Biochemist: The target is the bacterial FAD assembly factor SdhE: MSEELNDIDARRVCWHSRRGMLELDVILVPFAENKYLGLAEDDKRRYRDLLECEDPDLFAWFMEHQNPDDADFQRIVAVVLEYARSPK

The starting nanobody, numbered sequentially rather than by an antibody scheme, is: AVQLQASGGGFVQPGGSLRLSCAASGFDFSRSIMNWFRQAPGKEREFVSEIVIEFDLTYYADSVKGRFTISRDNSKNTVYLQMNSLRAEDTATYYCAKLDVGSTYSDDIRYWGQGTQVTVSS

The two are predicted to dock like this:
């Protein structure tokens, strides 16, 4: 049973999703809180790896000023942005 | 409203080819994530292929790698599935789907189109 480990992982990811920049936080925090736990394991890994990137890179990708070069980042950025664009 | 119309199914002999189409409307196609799934009688729907439209980034189930190719035409808001070297086990109803990432808590829920039947038999 890994239910407790999933809860710990999700709490850590939510904490790390707060970057302290309004532009990023309004996109990343809701995704982490509402969608991360339901992701497939490969996408959870992609999101965790994405959070290790520096804020200037994340800003450029999520403000759509630049696209990531890495395919894993391309996928997970697309997923997060689709969530942000979806009606709530 | 999201609308997905799958077409192009039919009867084909083993080793043959078919091309499925999925016409899409009601959402921003160029920024969407689109899928093909299939369901054989008595089995659960299974993943076949996925495309992240913006980047032309594609994924395939192991069972179809090297035989099936997913693609898109942004000018027609259409996703395709080129199916080559078809086998009897590819017989199924094929469904086009759009990933819905706006719901809370679900494993990836999808909007589904009507299915199109593919039958591979001698």
């Amino acid at each position: 049973m890994s239910e407790e480990l999933n809860d710990i992982d999700a709490r850590r990811v939510c904490w790390h999703s707060r970057r302290g920049m309004l532009e990023l936080d309004v996109i990343l925090v809701p995704f982490a809180e509402n969608k991360y736990l339901g992701l497939a394991e490969d996408d959870k890994r992609r999101y965790r790896d994405l959070l290790e990137c520096e804020d200037p890179d994340l800003f450029a990708w999520f403000m759509e000023h630049q696209n990531p070069d890495d395919a894993d980042f391309q996928r997970i950025v697309a997923v997060v942005l689709e969530y942000a664009r979806s009606p709530k | 409203a999201v609308q997905l119309q799958a077409s192009g199914g039919g009867f084909v002999q083993p080793g043959g080819s078919l091309r499925l189409s999925c016409a899409a409307s009601g959402f921003d196609f160029s920024r969407s994530i689109m899928n093909w799934f299939r369901q054989a009688p008595g089995k659960e729907r299974e993943f076949v292929s996925e495309i992240v439209i913006e980047f032309d980034l594609t994924y395939y189930a192991d069972s179809v790698k090297g035989r099936f190719t997913i693609s898109r035409d942004n000018s027609k808001n259409t996703v395709y599935l080129q199916m080559n070297s078809l086998r009897a086990e590819d017989t199924a109803t094929y469904y086009c789907a759009k990933l819905d990432v706006g719901s809370t808590y679900s494993d990836d829920i999808r909007y589904w189109g009507q299915g199109t039947q593919v039958t591979v038999s001698s």

Structural biologist: Every structure and binding change here is computed, not measured.

Biochemist: The first trial is Phe55Tyr, in the binder's CDR2, where phenylalanine rests against the target's Asn67 and Gln74. Is binding better or worse?

Structural biologist: Worse; predicted binding drops, so the starting design remains the baseline. No reliable pose emerges, perhaps because the added hydroxyl is hard to accommodate.

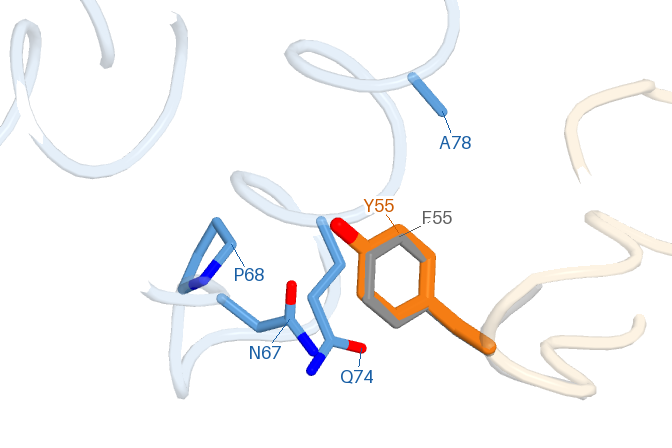
Phe55Tyr, with the old side chain gray, the new one orange, and target residues Asn67, Pro68, Gln74 and Ala78 blue. These views use one predicted model apiece and draw its polar contacts as dashes; some don't hold up in repeat predictions, and the text doesn't count them.

Biochemist: Val52 in CDR2 grazes the target's Arg75 and Ala78. Which direction does binding move with Val52Leu?

Structural biologist: Downward, in the prediction. The variant's placement is uncertain; there may be too little room for leucine.

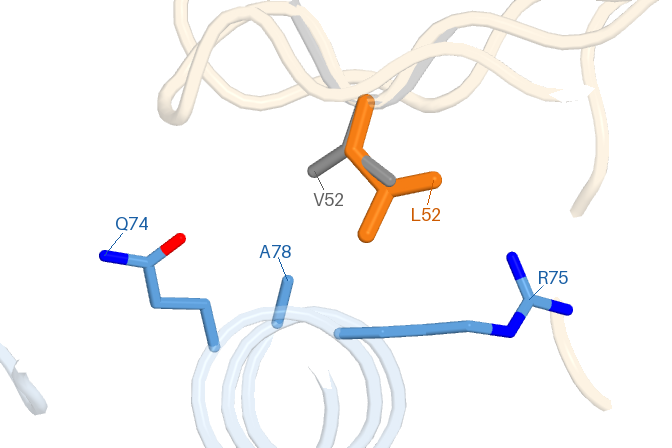
Val52Leu laid onto the baseline pose, beside target Gln74, Arg75 and Ala78.

Biochemist: Phe55His changes the ring lying against target Asn67 and Gln74. Does it gain or lose affinity?

Structural biologist: It loses predicted affinity, with no convincing pose. A smaller, more polar ring probably packs less well here.

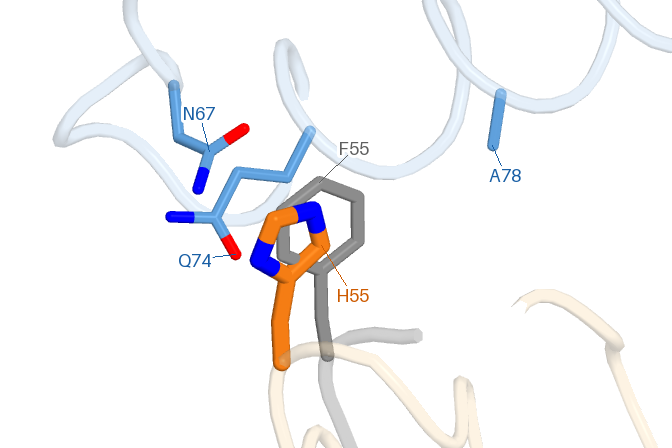
Phe55His with target Asn67, Gln74 and Ala78.

Biochemist: Asp107 in CDR3 just brushes target Gly38. If I order Asp107Ile, should I expect better or worse binding?

Structural biologist: Worse, as modelled, and the complex becomes uncertain. So faint a contact doesn't explain the loss.

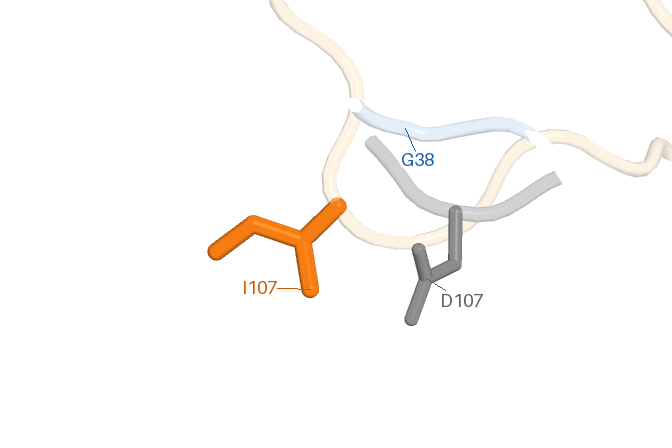
Asp107Ile overlaid on the baseline pose, near target Gly38.

Biochemist: Tyr59 in CDR2 leans on target Arg75. Where does Tyr59Trp take binding?

Structural biologist: Predicted binding goes down, without a dependable pose. Aromatic rings often pair well with arginine, but the bulkier indole may not fit.

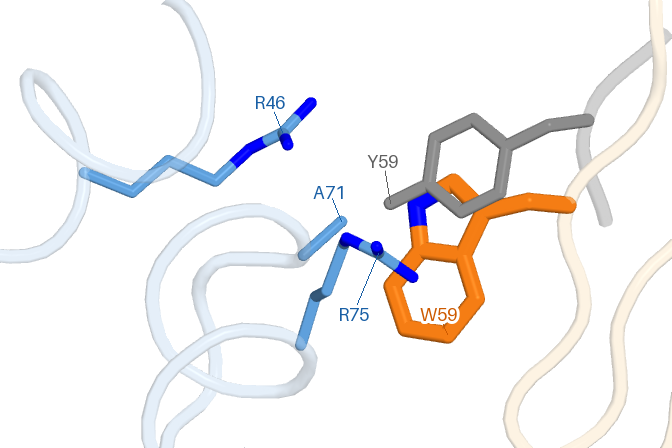
Tyr59Trp with target Arg46, Ala71 and Arg75.

Biochemist: Glu50 in CDR2 forms a salt bridge with that same Arg75. Is affinity gained or lost with Glu50Gln?

Structural biologist: Lost, by the prediction, and no clear binding mode remains. Glutamine keeps roughly the same shape, which suggests the negative charge is what matters.

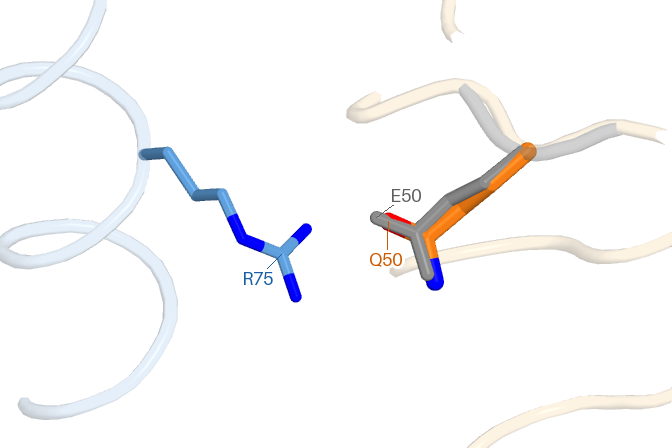
Glu50Gln placed on the baseline pose, beside target Arg75.

Biochemist: Arg31 in CDR1 makes a salt bridge to target Glu64 but also presses against the similarly charged target Arg85. Is Arg31Asp better or worse?

Structural biologist: Worse; computed binding drops and the pose is unresolved. Aspartate might suit Arg85, but it probably repels Glu64 and offers little packing surface.

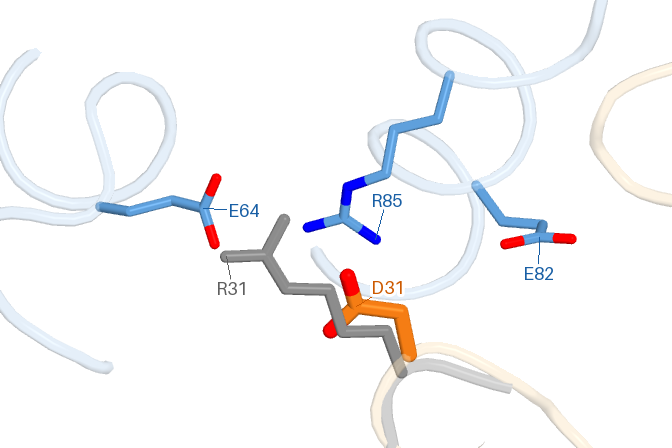
Arg31Asp laid onto the baseline pose, with target Glu64, Glu82 and Arg85.

Biochemist: Glu54 in CDR2 sits near another acid, target Glu64. Which way does binding move with Glu54Lys?

Structural biologist: Sharply upward in the prediction, making this the new baseline. Lys54 forms a salt bridge with Glu64, and binder Ser103 gains a backbone hydrogen bond to target Lys35. Turning repulsion into attraction is the likely cause.

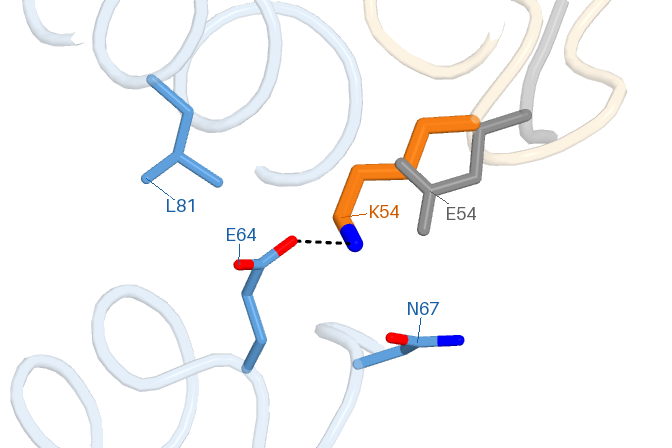
Glu54Lys with target Glu64, Asn67 and Leu81.

Biochemist: Binder Phe55 now lies against target Asn67, Pro68 and Gln74. Does Phe55Val gain or lose affinity?

Structural biologist: It loses modelled affinity. Valine keeps Asn67 and Gln74 but misses Pro68. Binder Arg31 gains a backbone hydrogen bond to target Arg85, and binder Tyr105 meets target Leu37, but these apparently cannot replace the ring's broader packing.

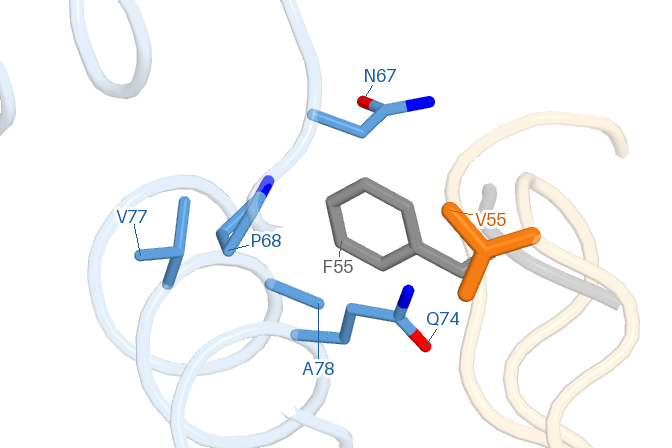
Phe55Val with target Asn67, Pro68, Gln74, Val77 and Ala78.

Biochemist: Binder Asp107 skims target Gly38, Leu39 and Ala40 in this baseline. Would Asp107Gly bind better or worse?

Structural biologist: Neither; predicted binding is about the same, so aspartate stays. Glycine's backbone hydrogen-bonds to that of Gly38, and binder Phe55 reaches target Val77. However, binder Leu57 and Val101 lose their packing with target Arg75 and Tyr83, respectively, so the changes may cancel.

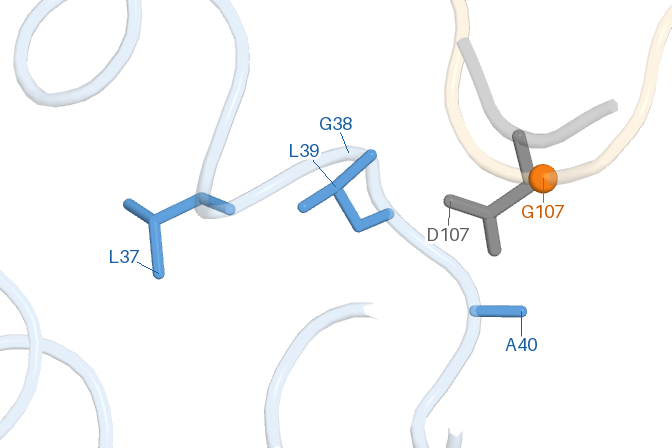
Asp107Gly with target Leu37, Gly38, Leu39 and Ala40.

Biochemist: Tyr59Val replaces the binder ring resting on target Arg75. Which direction does binding go?

Structural biologist: Steeply downward, as computed, leaving no trustworthy pose. Valine probably cannot cover the arginine; with tryptophan also worse, tyrosine's size seems well matched.

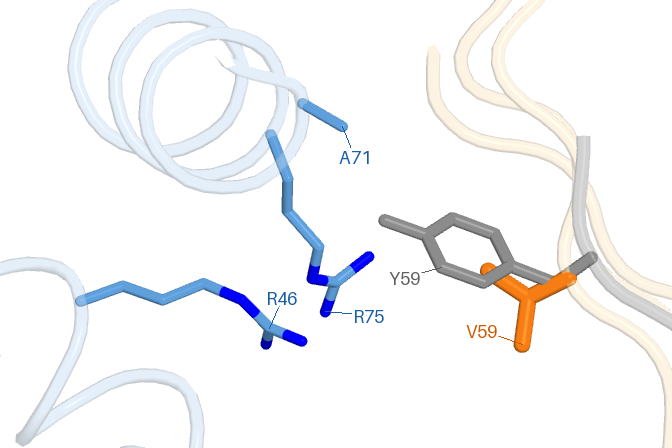
Tyr59Val with target Arg46, Ala71 and Arg75.

Biochemist: Val101 in CDR3 nestles against target Val79, Glu82 and Tyr83. Does Val101Tyr gain or lose affinity?

Structural biologist: Neither; predicted affinity is conserved, and valine stays. Tyrosine keeps the packing with Val79 and Tyr83 but not Glu82, so the extra bulk seems merely tolerated.

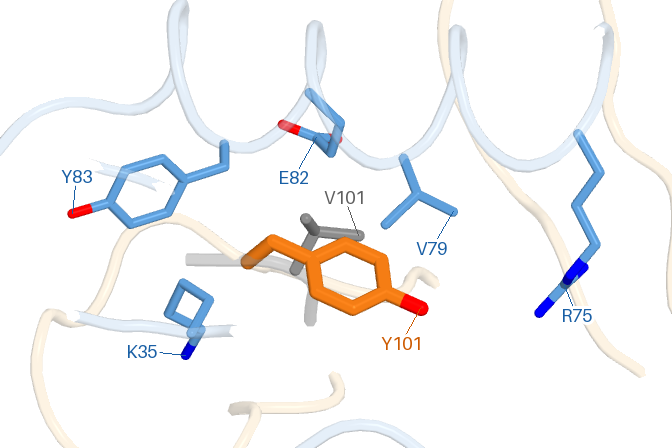
Val101Tyr with target Lys35, Arg75, Val79, Glu82 and Tyr83.

Biochemist: Back to binder Val52, lightly touching target Arg75 and Ala78. Is Val52Gln better or worse than the baseline?

Structural biologist: Far worse in the prediction, with no settled pose. Both longer replacements lose, suggesting a cramped site where a polar amide may carry an extra cost.

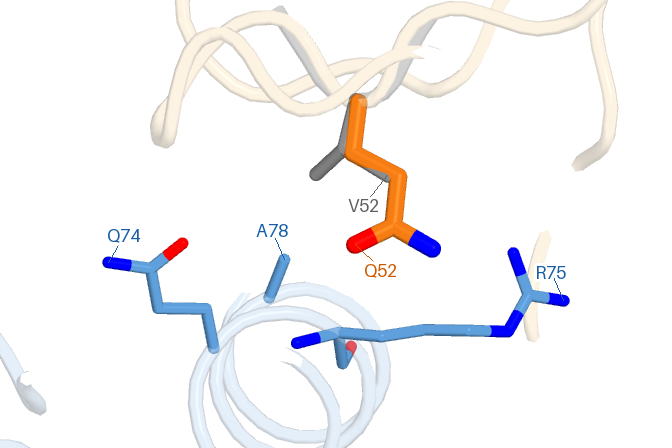
Val52Gln overlaid on the baseline pose, with target Gln74, Arg75 and Ala78.

Biochemist: Binder Lys54 has its salt bridge with target Glu64. Where does binding go with Lys54Ser?

Structural biologist: Downward, as modelled. Serine loses the bridge and only grazes target Ala78. This suggests lysine contributes attraction of its own, beyond removing glutamate's repulsion.

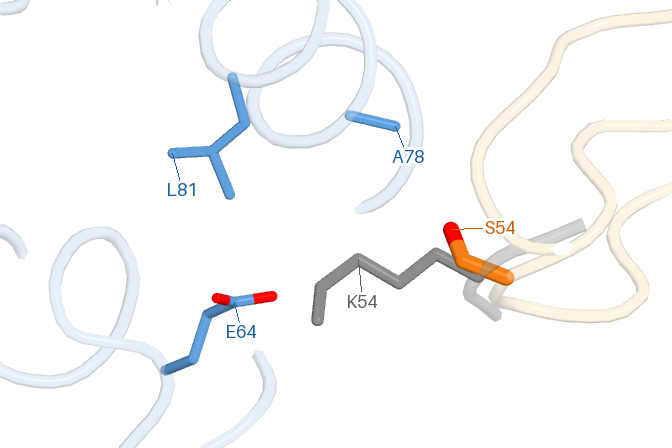
Lys54Ser with target Glu64, Ala78 and Leu81.

Biochemist: Binder Arg31 still pairs with target Glu64 and lies against target Arg85. Does Arg31Tyr gain or lose affinity?

Structural biologist: It gains a great deal of predicted affinity and becomes the baseline. Tyrosine hydrogen-bonds to Glu64 and packs against target Glu64, Leu81, Glu82 and Arg85. Binder Asp28 gains a salt bridge with Arg85, although binder Val101 loses its packing with target Tyr83. The ring probably relieves repulsion and adds surface while keeping a polar link to Glu64, a combination aspartate cannot offer.

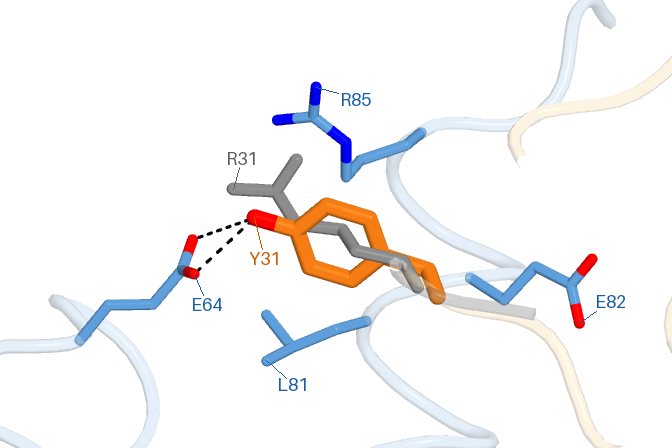
Arg31Tyr with target Glu64, Leu81, Glu82 and Arg85.

Biochemist: Phe27 in CDR1 hardly reaches target Glu82. Should I expect better or worse binding from Phe27Ile?

Structural biologist: Better; predicted binding improves, and the mutation is kept. Isoleucine makes no consistent contact with the target, so contacts don't explain the gain. It might influence the loop's shape.

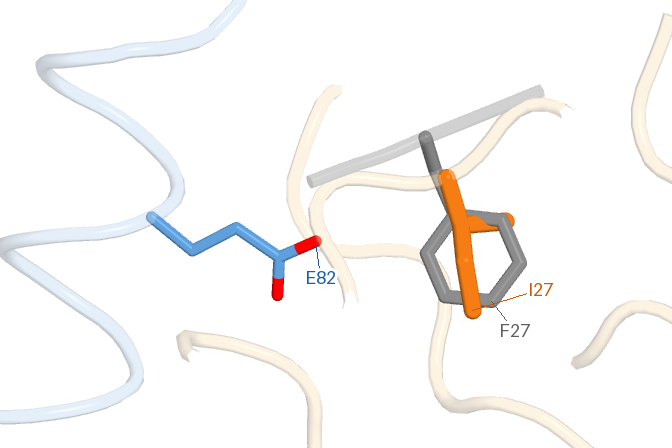
Phe27Ile with target Glu82.

Biochemist: Which design is best overall?

Structural biologist: Phe27Ile/Arg31Tyr/Glu54Lys, which has a confidently modelled interface and is predicted to bind far better than the start: AVQLQASGGGFVQPGGSLRLSCAASGIDFSYSIMNWFRQAPGKEREFVSEIVIKFDLTYYADSVKGRFTISRDNSKNTVYLQMNSLRAEDTATYYCAKLDVGSTYSDDIRYWGQGTQVTVSS

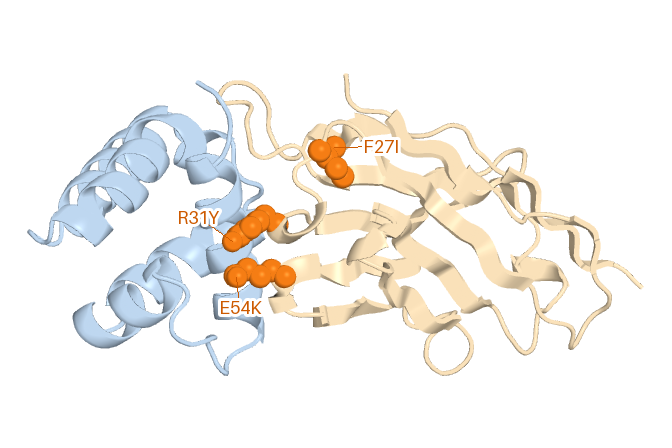
The whole final complex, with the target pale blue, the binder pale orange, and the Phe27Ile/Arg31Tyr/Glu54Lys side chains as orange spheres.

Biochemist: What does this target want from a binder?

Structural biologist: The predictions favor matched charges: binder Lys54 opposite target Glu64, and binder Glu50 opposite target Arg75. Binder Asp28 and Lys98 also bridge to target Arg85 and Glu82, respectively, though no trial tests them.

They also favor particular rings on the binder: Tyr31 spanning target Glu64 and Arg85, Phe55 against target Asn67, Pro68 and Gln74, and Tyr59, although its packing with target Arg75 isn't evident in the final complex. Binder position 52 does best with compact valine, and 27 prefers isoleucine to phenylalanine. Position 101 accepts valine or tyrosine, and 107 aspartate or glycine.

On the binder, the predictions argue against acids at 31 or 54, neutralizing 50, lengthening 52, resizing 59, isoleucine at 107, and smaller or more polar side chains at 55.